# Fitting a helical minibinder to a DUF2513 protein

The binder covers a patch of loops, helix and strand on a DUF2513 domain-containing protein from Enterobacterales. The loops and strand present aromatic rings, prolines and a leucine among polar neighbours, while the helical part is rich in arginine. The binder has 68 residues and meets this surface mostly with its second helix. All structures and binding outcomes here are computational estimates, and none has been measured.

Target sequence: MSIPSNLDVFNETVGKTFAFLYETFPRKVTIDICALTGVSELTFEEDRSSRRQLVEALELRRDSIAWLVDAGYVSAKSSPPHYFSDAVLTAKGLELLKLDPESLKQSFGDKLVDAAKSGSMDAIKSTASSALTTGLSFAFKSLLG

Starting binder sequence: MSDEEVKRIKESFYSNYKTNRAYEARRLEEARARGASPAEVEAAERALLQVDMDYHQQVYDFVKLNLN

A model of the two together, with the target as the first chain:
């Protein structure tokens, strides 16, 4: 079994987070990273050989959501180690997810919600990547003038 | 820190967690049973969640200090 890349994990985490918050918008909700992503909760019963891997897996997913907060797509308070409290899409996040590119025939948000409900990890990751690439494209154009 | 001290700490944190969780879960169950307001039910749900969050923070902090 290959270990997924950081970017692969990031795209999956972002896609699941966006799907969850788009569906719950405008309610402020708590994100439980373990419930959202399926990564195991740390317990005192973990053996030493697996602790580092589980900590790193948890932290990568936490850092992925923290990036969405820092980038201005999500408003939330971090509640370590694997929660975000009062989570809701910002105006920037909602605007991004309401974009409806011709190739998708629906908004990014609608596509992500459908992909999450069907369990299609490929669709979740590719749609999240496309949404963020679109957001970066807008930021780049703004800088140029 | 000795293996025996680690065992005592683990047992203490888990015992407190189980006790606190049982208390808050009962309070939530009782609020729902009497038809408490949505705000009161939400507050009880948040209190139960906070117990879980506090415990998981204790576990994480301990594991991080004792990696390897």

Each design adds binder mutations to the running best, initially the starting binder, and is compared with it.

## 1. K18V + M53E

Binder K18, in the first helix, has no steady contact with the target, while M53, in the second, rests against target Y83. The double mutant is expected to be a much weaker binder and is set aside. It cannot be placed reliably on the target, so contacts offer no explanation. A charge beside the tyrosine ring may be costly, but either mutation could be responsible.

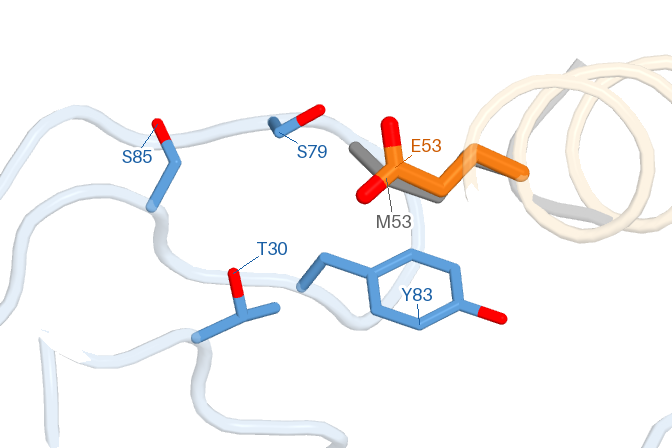
M53E is shown with target T30, S79, Y83 and S85, with the old side chain gray, the new one orange and target residues blue. These views use one predicted model apiece and draw its polar contacts as dashes; only those that persist from model to model count as bonds in the text.

## 2. K10N

In the binder's first helix, K10 lies against the ring of target F44. With asparagine here, the design is expected to be a stronger binder, and it becomes the running best. N10 still touches F44, while binder V59 loses contact with target T43 and binder L67 with target R51. These contacts do not explain the gain.

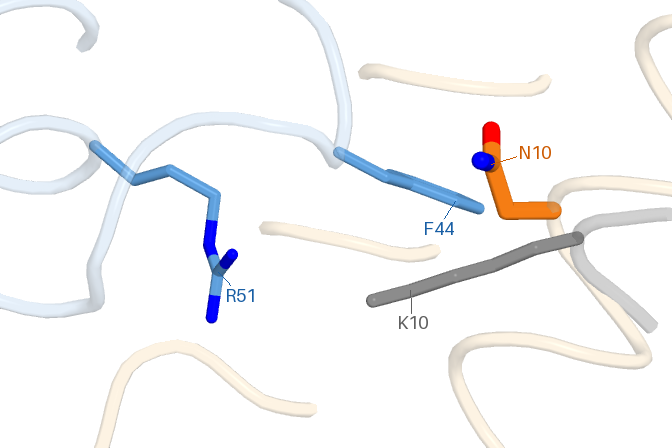
K10N is shown beside target F44 and R51.

## 3. Q57R

Binder Q57, on the second helix, sits against target P80. The arginine variant is expected to be a stronger binder, so Q57R joins K10N in the running best. R57 only grazes target P80 and P81 and gains no salt bridge, which leaves the source of the improvement unclear.

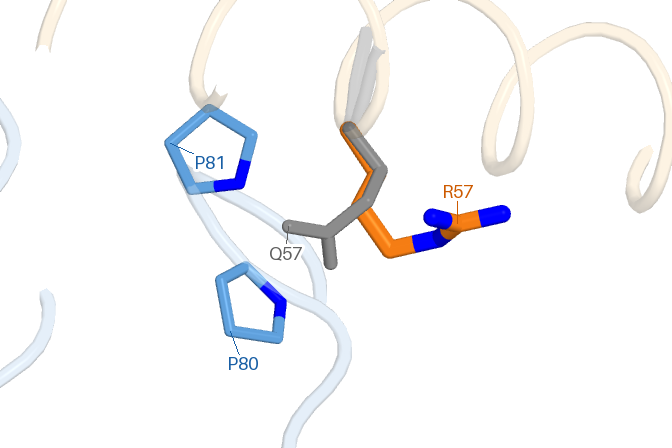
Q57R appears next to target P80 and P81.

## 4. N10K

This mutation restores lysine where binder N10 touches target F44, now with R57 present. The design is expected to bind about equally well, and the running best keeps N10. Lysine also touches F44, binder V59 gains contact with that ring, and binder L67 regains target R51. Comparison with design 2 suggests that asparagine's advantage depends on the surrounding sequence.

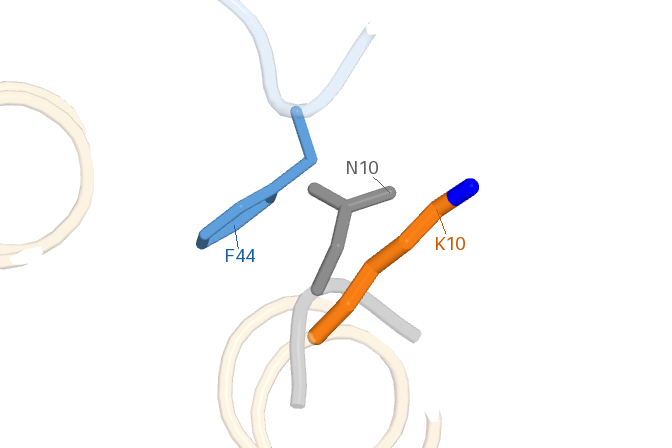
N10K is drawn with target F44.

## 5. H56F

Binder H56, on the second helix, nestles among target E41, H82 and Y83. Phenylalanine is expected to make a much weaker binder, so histidine stays. F56 touches target E41, P81 and H82 but not Y83; elsewhere, binder Y60 leaves target P80 and binder V59 meets target F44. Histidine's ring has nitrogens that can form hydrogen bonds, and H56 makes such bonds in the starting model. An all-carbon ring probably suits this partly polar site poorly.

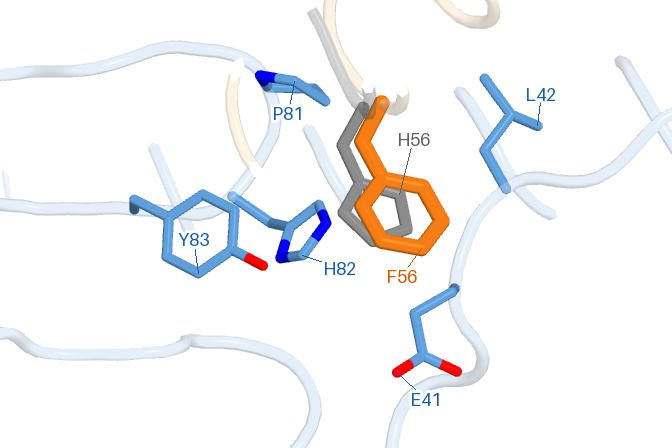
H56F is shown among target E41, L42, P81, H82 and Y83.

## 6. Y60W + N66I

On the second helix, binder Y60 touches target L42, E59, P80 and P81 and hydrogen-bonds to target E59 and R62. Near that helix's end, binder N66 has a backbone hydrogen bond with target R48. Together the mutations are expected to give a weaker binder, and neither is kept.

W60 contacts target L42, V55, L58, E59 and P81 without tyrosine's hydrogen bonds, while I66 retains the backbone bond. Binder R46 also gains a salt bridge to target D86. Losing the tyrosine hydroxyl is a plausible cost, though this pair cannot isolate it.

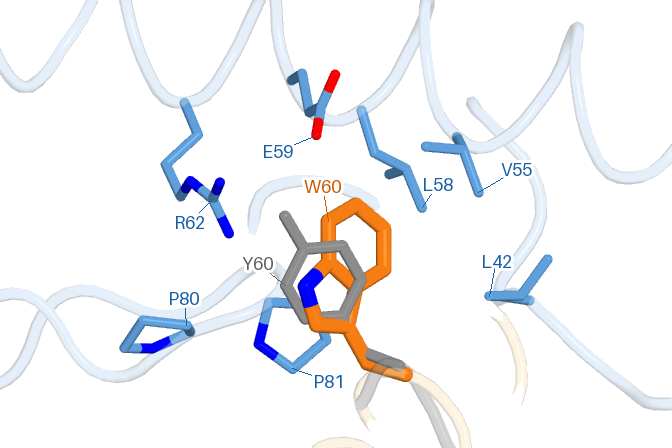
Y60W is shown with target L42, V55, L58, E59, R62, P80 and P81.

## 7. V59F + K64R

Both positions lie on the second helix, where binder V59 touches target L42 and binder K64 forms a salt bridge with target E59. The result is expected to be a weaker binder, leaving the running best unchanged. F59 spreads across target L42, T43 and F44. R64 keeps the salt bridge but sits near the positive charge of target R62. Either that repulsion or crowding by the larger ring could outweigh the added contact.

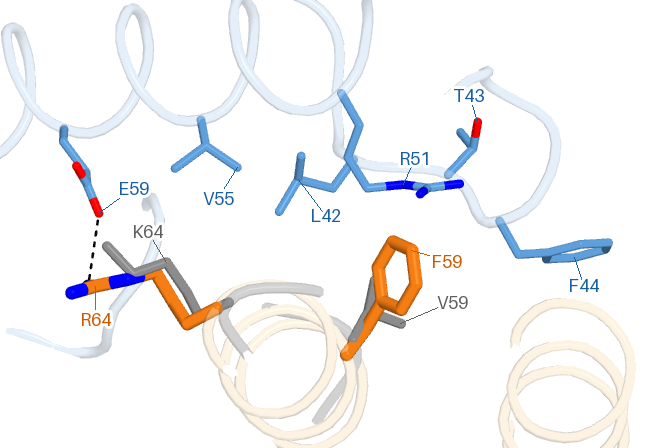
V59F + K64R is drawn with target L42, T43, F44, R51, V55 and E59.

## 8. R57E + L67M

Binder R57 brushes target P80 and P81. At the tip of the second helix, binder L67 leans on target R52 and shares a backbone hydrogen bond with it. This design is expected to be a weaker binder and is dropped. E57 still skims the prolines, and M67 keeps the R52 interactions while reaching target V55. Binder Y60 loses target P80. Given design 3, removing arginine may contribute, but the contacts do not settle which mutation matters.

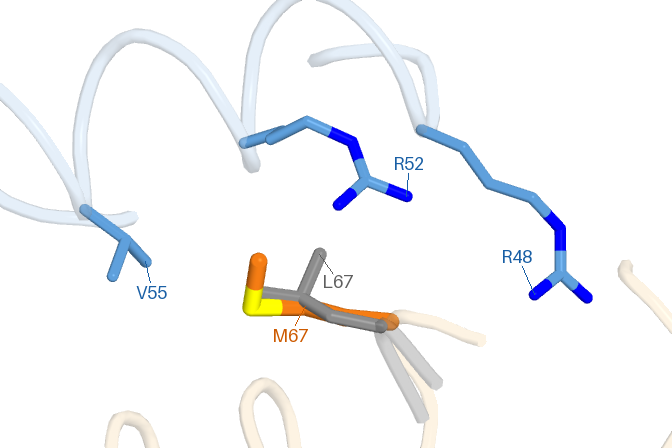
L67M appears beside target R48, R52 and V55.

## 9. F62L + N66E

Binder F62, on the second helix, lies against target F44, and binder N66 meets target R48 through a backbone hydrogen bond. The combination is expected to be a stronger binder, and both mutations enter the running best.

L62 maintains contact with F44. E66 keeps the backbone bond, settles against R48 and forms salt bridges with target R48 and R51. Binder V59 also gains target F44, and binder L67 gains target R48. A longer polar side chain reaching the arginines may help, as may leucine's fit against the ring, but their contributions are not separated.

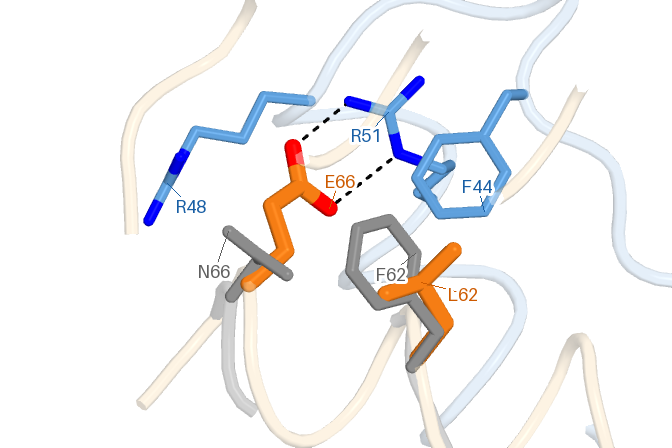
F62L + N66E is shown with target F44, R48 and R51.

## 10. Y60F

Binder Y60 sits among target L42, P80 and P81 and hydrogen-bonds to target E59 and R62. Phenylalanine removes only its hydroxyl. A weaker binder is expected, so tyrosine remains. F60 touches target L42, V55, L58, E59 and P81, as tryptophan does in design 6, and likewise lacks the hydrogen bonds. This single mutation gives cleaner evidence that the hydroxyl matters, probably by anchoring the ring to the charged pair.

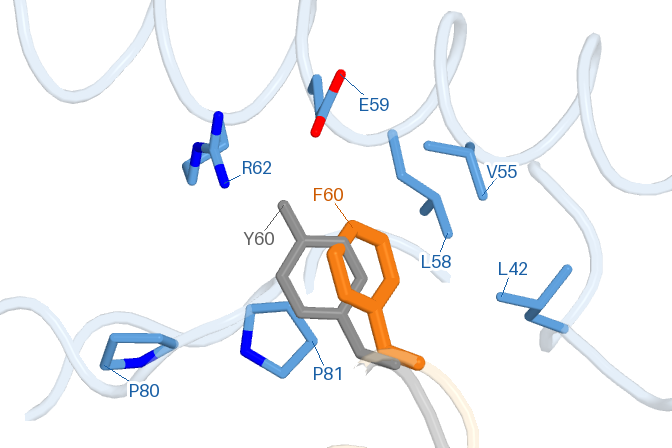
Y60F is drawn among target L42, V55, L58, E59, R62, P80 and P81.

## 11. E66Q

Binder E66 forms salt bridges with target R48 and R51, and glutamine offers nearly the same shape without the charge. The variant is expected to be neither a stronger nor a weaker binder, and E66 stays. Q66 preserves the contact and backbone bond with R48 and hydrogen-bonds to R51. In this setting, a neutral polar group of the same reach apparently substitutes for the negative charge.

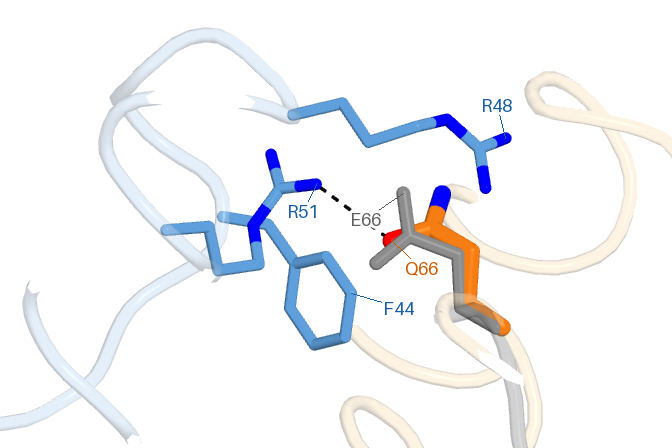
E66Q is shown near target F44, R48 and R51.

## 12. L62V

Binder L62 rests on target F44. Shortening it to valine is expected to produce a weaker binder, and leucine is retained. V62 still touches F44, and binder L67 adds target V55, so no lost partner accounts for the result. Valine may cover the ring less fully, and its branching next to the backbone makes it less favorable in a helix.

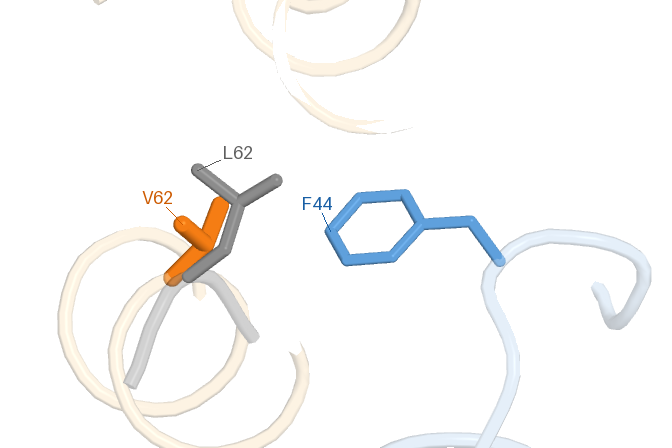
L62V appears against target F44.

## 13. N10S + E66R

Binder N10 touches target F44, while binder E66 pairs with target R48 and R51. This design is expected to be a much weaker binder and is not carried forward. S10 still meets F44. R66 keeps the backbone bond to R48 but loses the close packing and salt bridges. Placing a positive charge beside the target's arginines is the likeliest problem, although serine may share the cost.

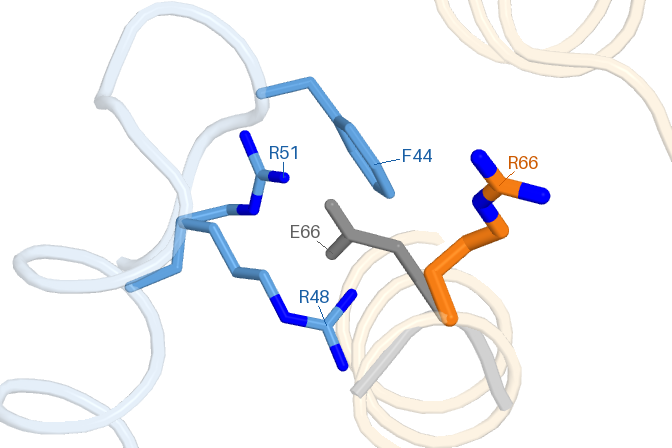
E66R is drawn with target F44, R48 and R51.

## 14. M53I

Binder M53 lies against target Y83, and isoleucine replaces its flexible chain with a branched one. The design is expected to be a comparable binder, so methionine stays. I53 also contacts Y83, while binder E66 loses its salt bridge to target R48. The tyrosine seems to accept either hydrophobic shape.

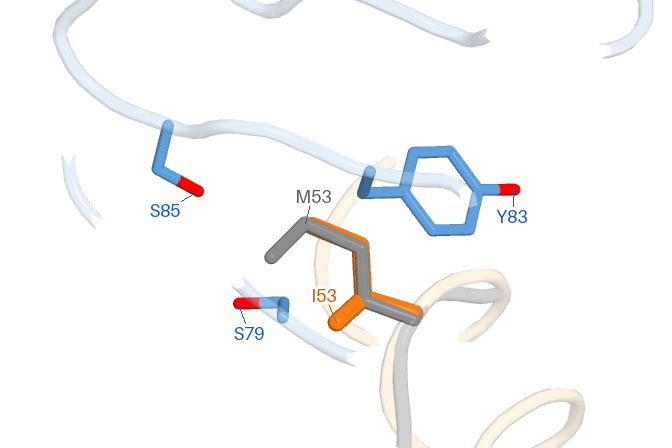
M53I is shown beside target S79, Y83 and S85.

## 15. E42K + L62E

Binder E42, on the second helix, makes no lasting target contact, whereas binder L62 touches target F44. The pair is expected to yield a weaker binder and is discarded. K42 finds no steady partner either, and E62 remains against F44. A carboxylate there probably gives up favorable contact with water for little in return, though an effect of the charge reversal at binder position 42 cannot be excluded.

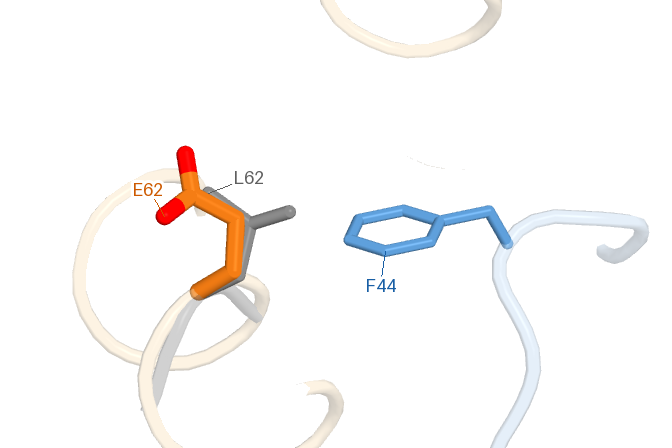
L62E is shown next to target F44.

## 16. H56L

In the running best, binder H56 touches target E41, H82 and Y83 and hydrogen-bonds to E41. With leucine, the design is expected to be a much weaker binder, so H56 is kept. L56 reaches H82 and Y83 but loses E41 altogether, and binder R57 and Y60 both slip off target P80. Together with design 5, this suggests that hydrophobic bulk cannot replace histidine's combination of flat shape and polarity.

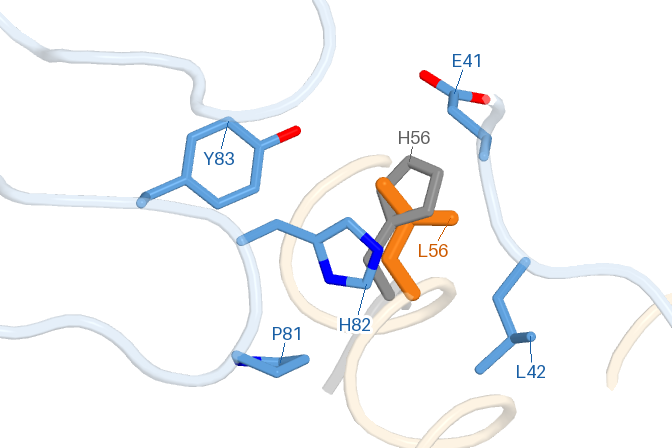
H56L appears among target E41, L42, P81, H82 and Y83.

## 17. M53K

Lysine puts a charged tip where binder M53 meets target Y83. It is expected to make a weaker binder, and the running best stands. K53 keeps the Y83 contact and adds a hydrogen bond to target S85, but binder Y60 loses its packing with target E59 and P80. The new bond may not repay the cost of partly burying a charge where methionine and isoleucine both fit.

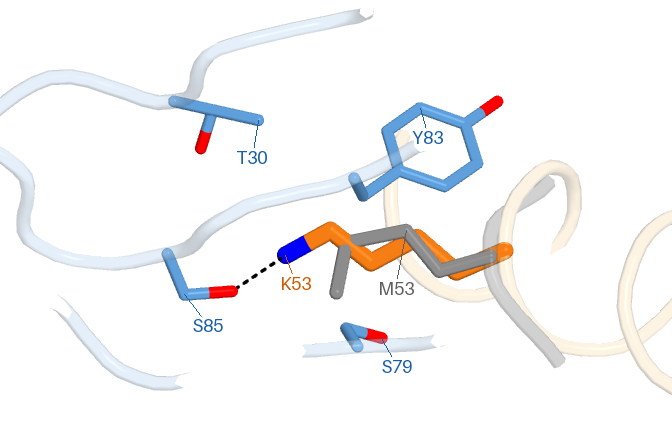
M53K is drawn with target T30, S79, Y83 and S85.

## 18. N10K + E66Q

Binder N10 contacts target F44, and binder E66 bridges to target R48 and R51. Each mutation makes little predicted difference alone, in designs 4 and 11. Combined, they are expected to give a weaker binder, and neither is adopted.

K10 touches F44 but lies close to the like charge of R51. Q66 hydrogen-bonds to R51 and loses R48, while binder V6 leaves target F44. Glutamate may offset a nearby lysine in a way that glutamine cannot. That reading is tentative, because design 4 tests N10K without F62L + N66E.

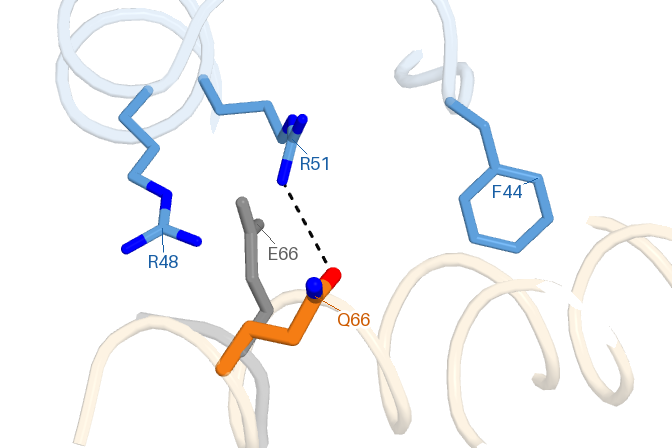
E66Q is shown alongside target F44, R48 and R51.

## The overall best design

Design 9 is the best of the series, carrying K10N + Q57R + F62L + N66E. It is expected to be a much stronger binder than the starting sequence, and its interface is predicted with confidence.

Final binder sequence: MSDEEVKRINESFYSNYKTNRAYEARRLEEARARGASPAEVEAAERALLQVDMDYHRQVYDLVKLELN

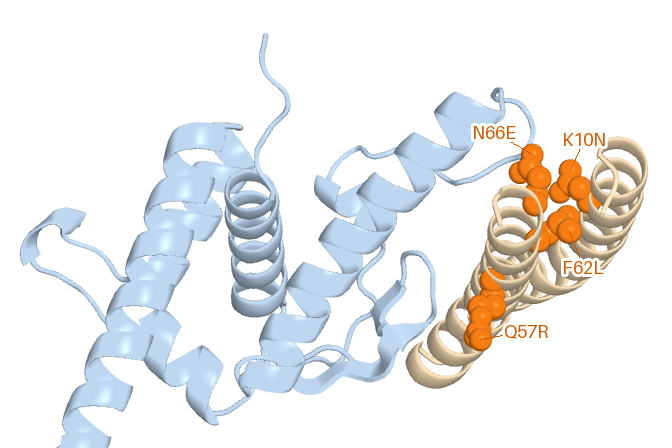
The whole final complex shows the target in pale blue and the binder in pale orange, with side chains that differ from the start as orange spheres.

## What this target wants from a binder

The predictions favor polar rings at the centre of the interface: binder H56 against target E41, H82 and Y83, and binder Y60 with its hydroxyl reaching target E59 and R62. Around them, they favor hydrophobic side chains of moderate size, with methionine or isoleucine at binder position 53 against target Y83, and leucine at 62 against target F44. Binder V59, K64 and L67 are retained, although their replacements appear only in pairs.

At binder position 66, glutamate or glutamine suits target R48 and R51. Arginine at binder position 57 is favored for unclear reasons, and asparagine at 10 matches or outperforms lysine, depending on the rest of the sequence.

The predictions argue against nonpolar replacements for binder H56, removing the hydroxyl of Y60, shrinking L62 to valine and putting lysine at 53. With less certainty, since the evidence comes from paired mutations, they also disfavor negative charge against target F44 or Y83 and positive charge near target R48 and R51.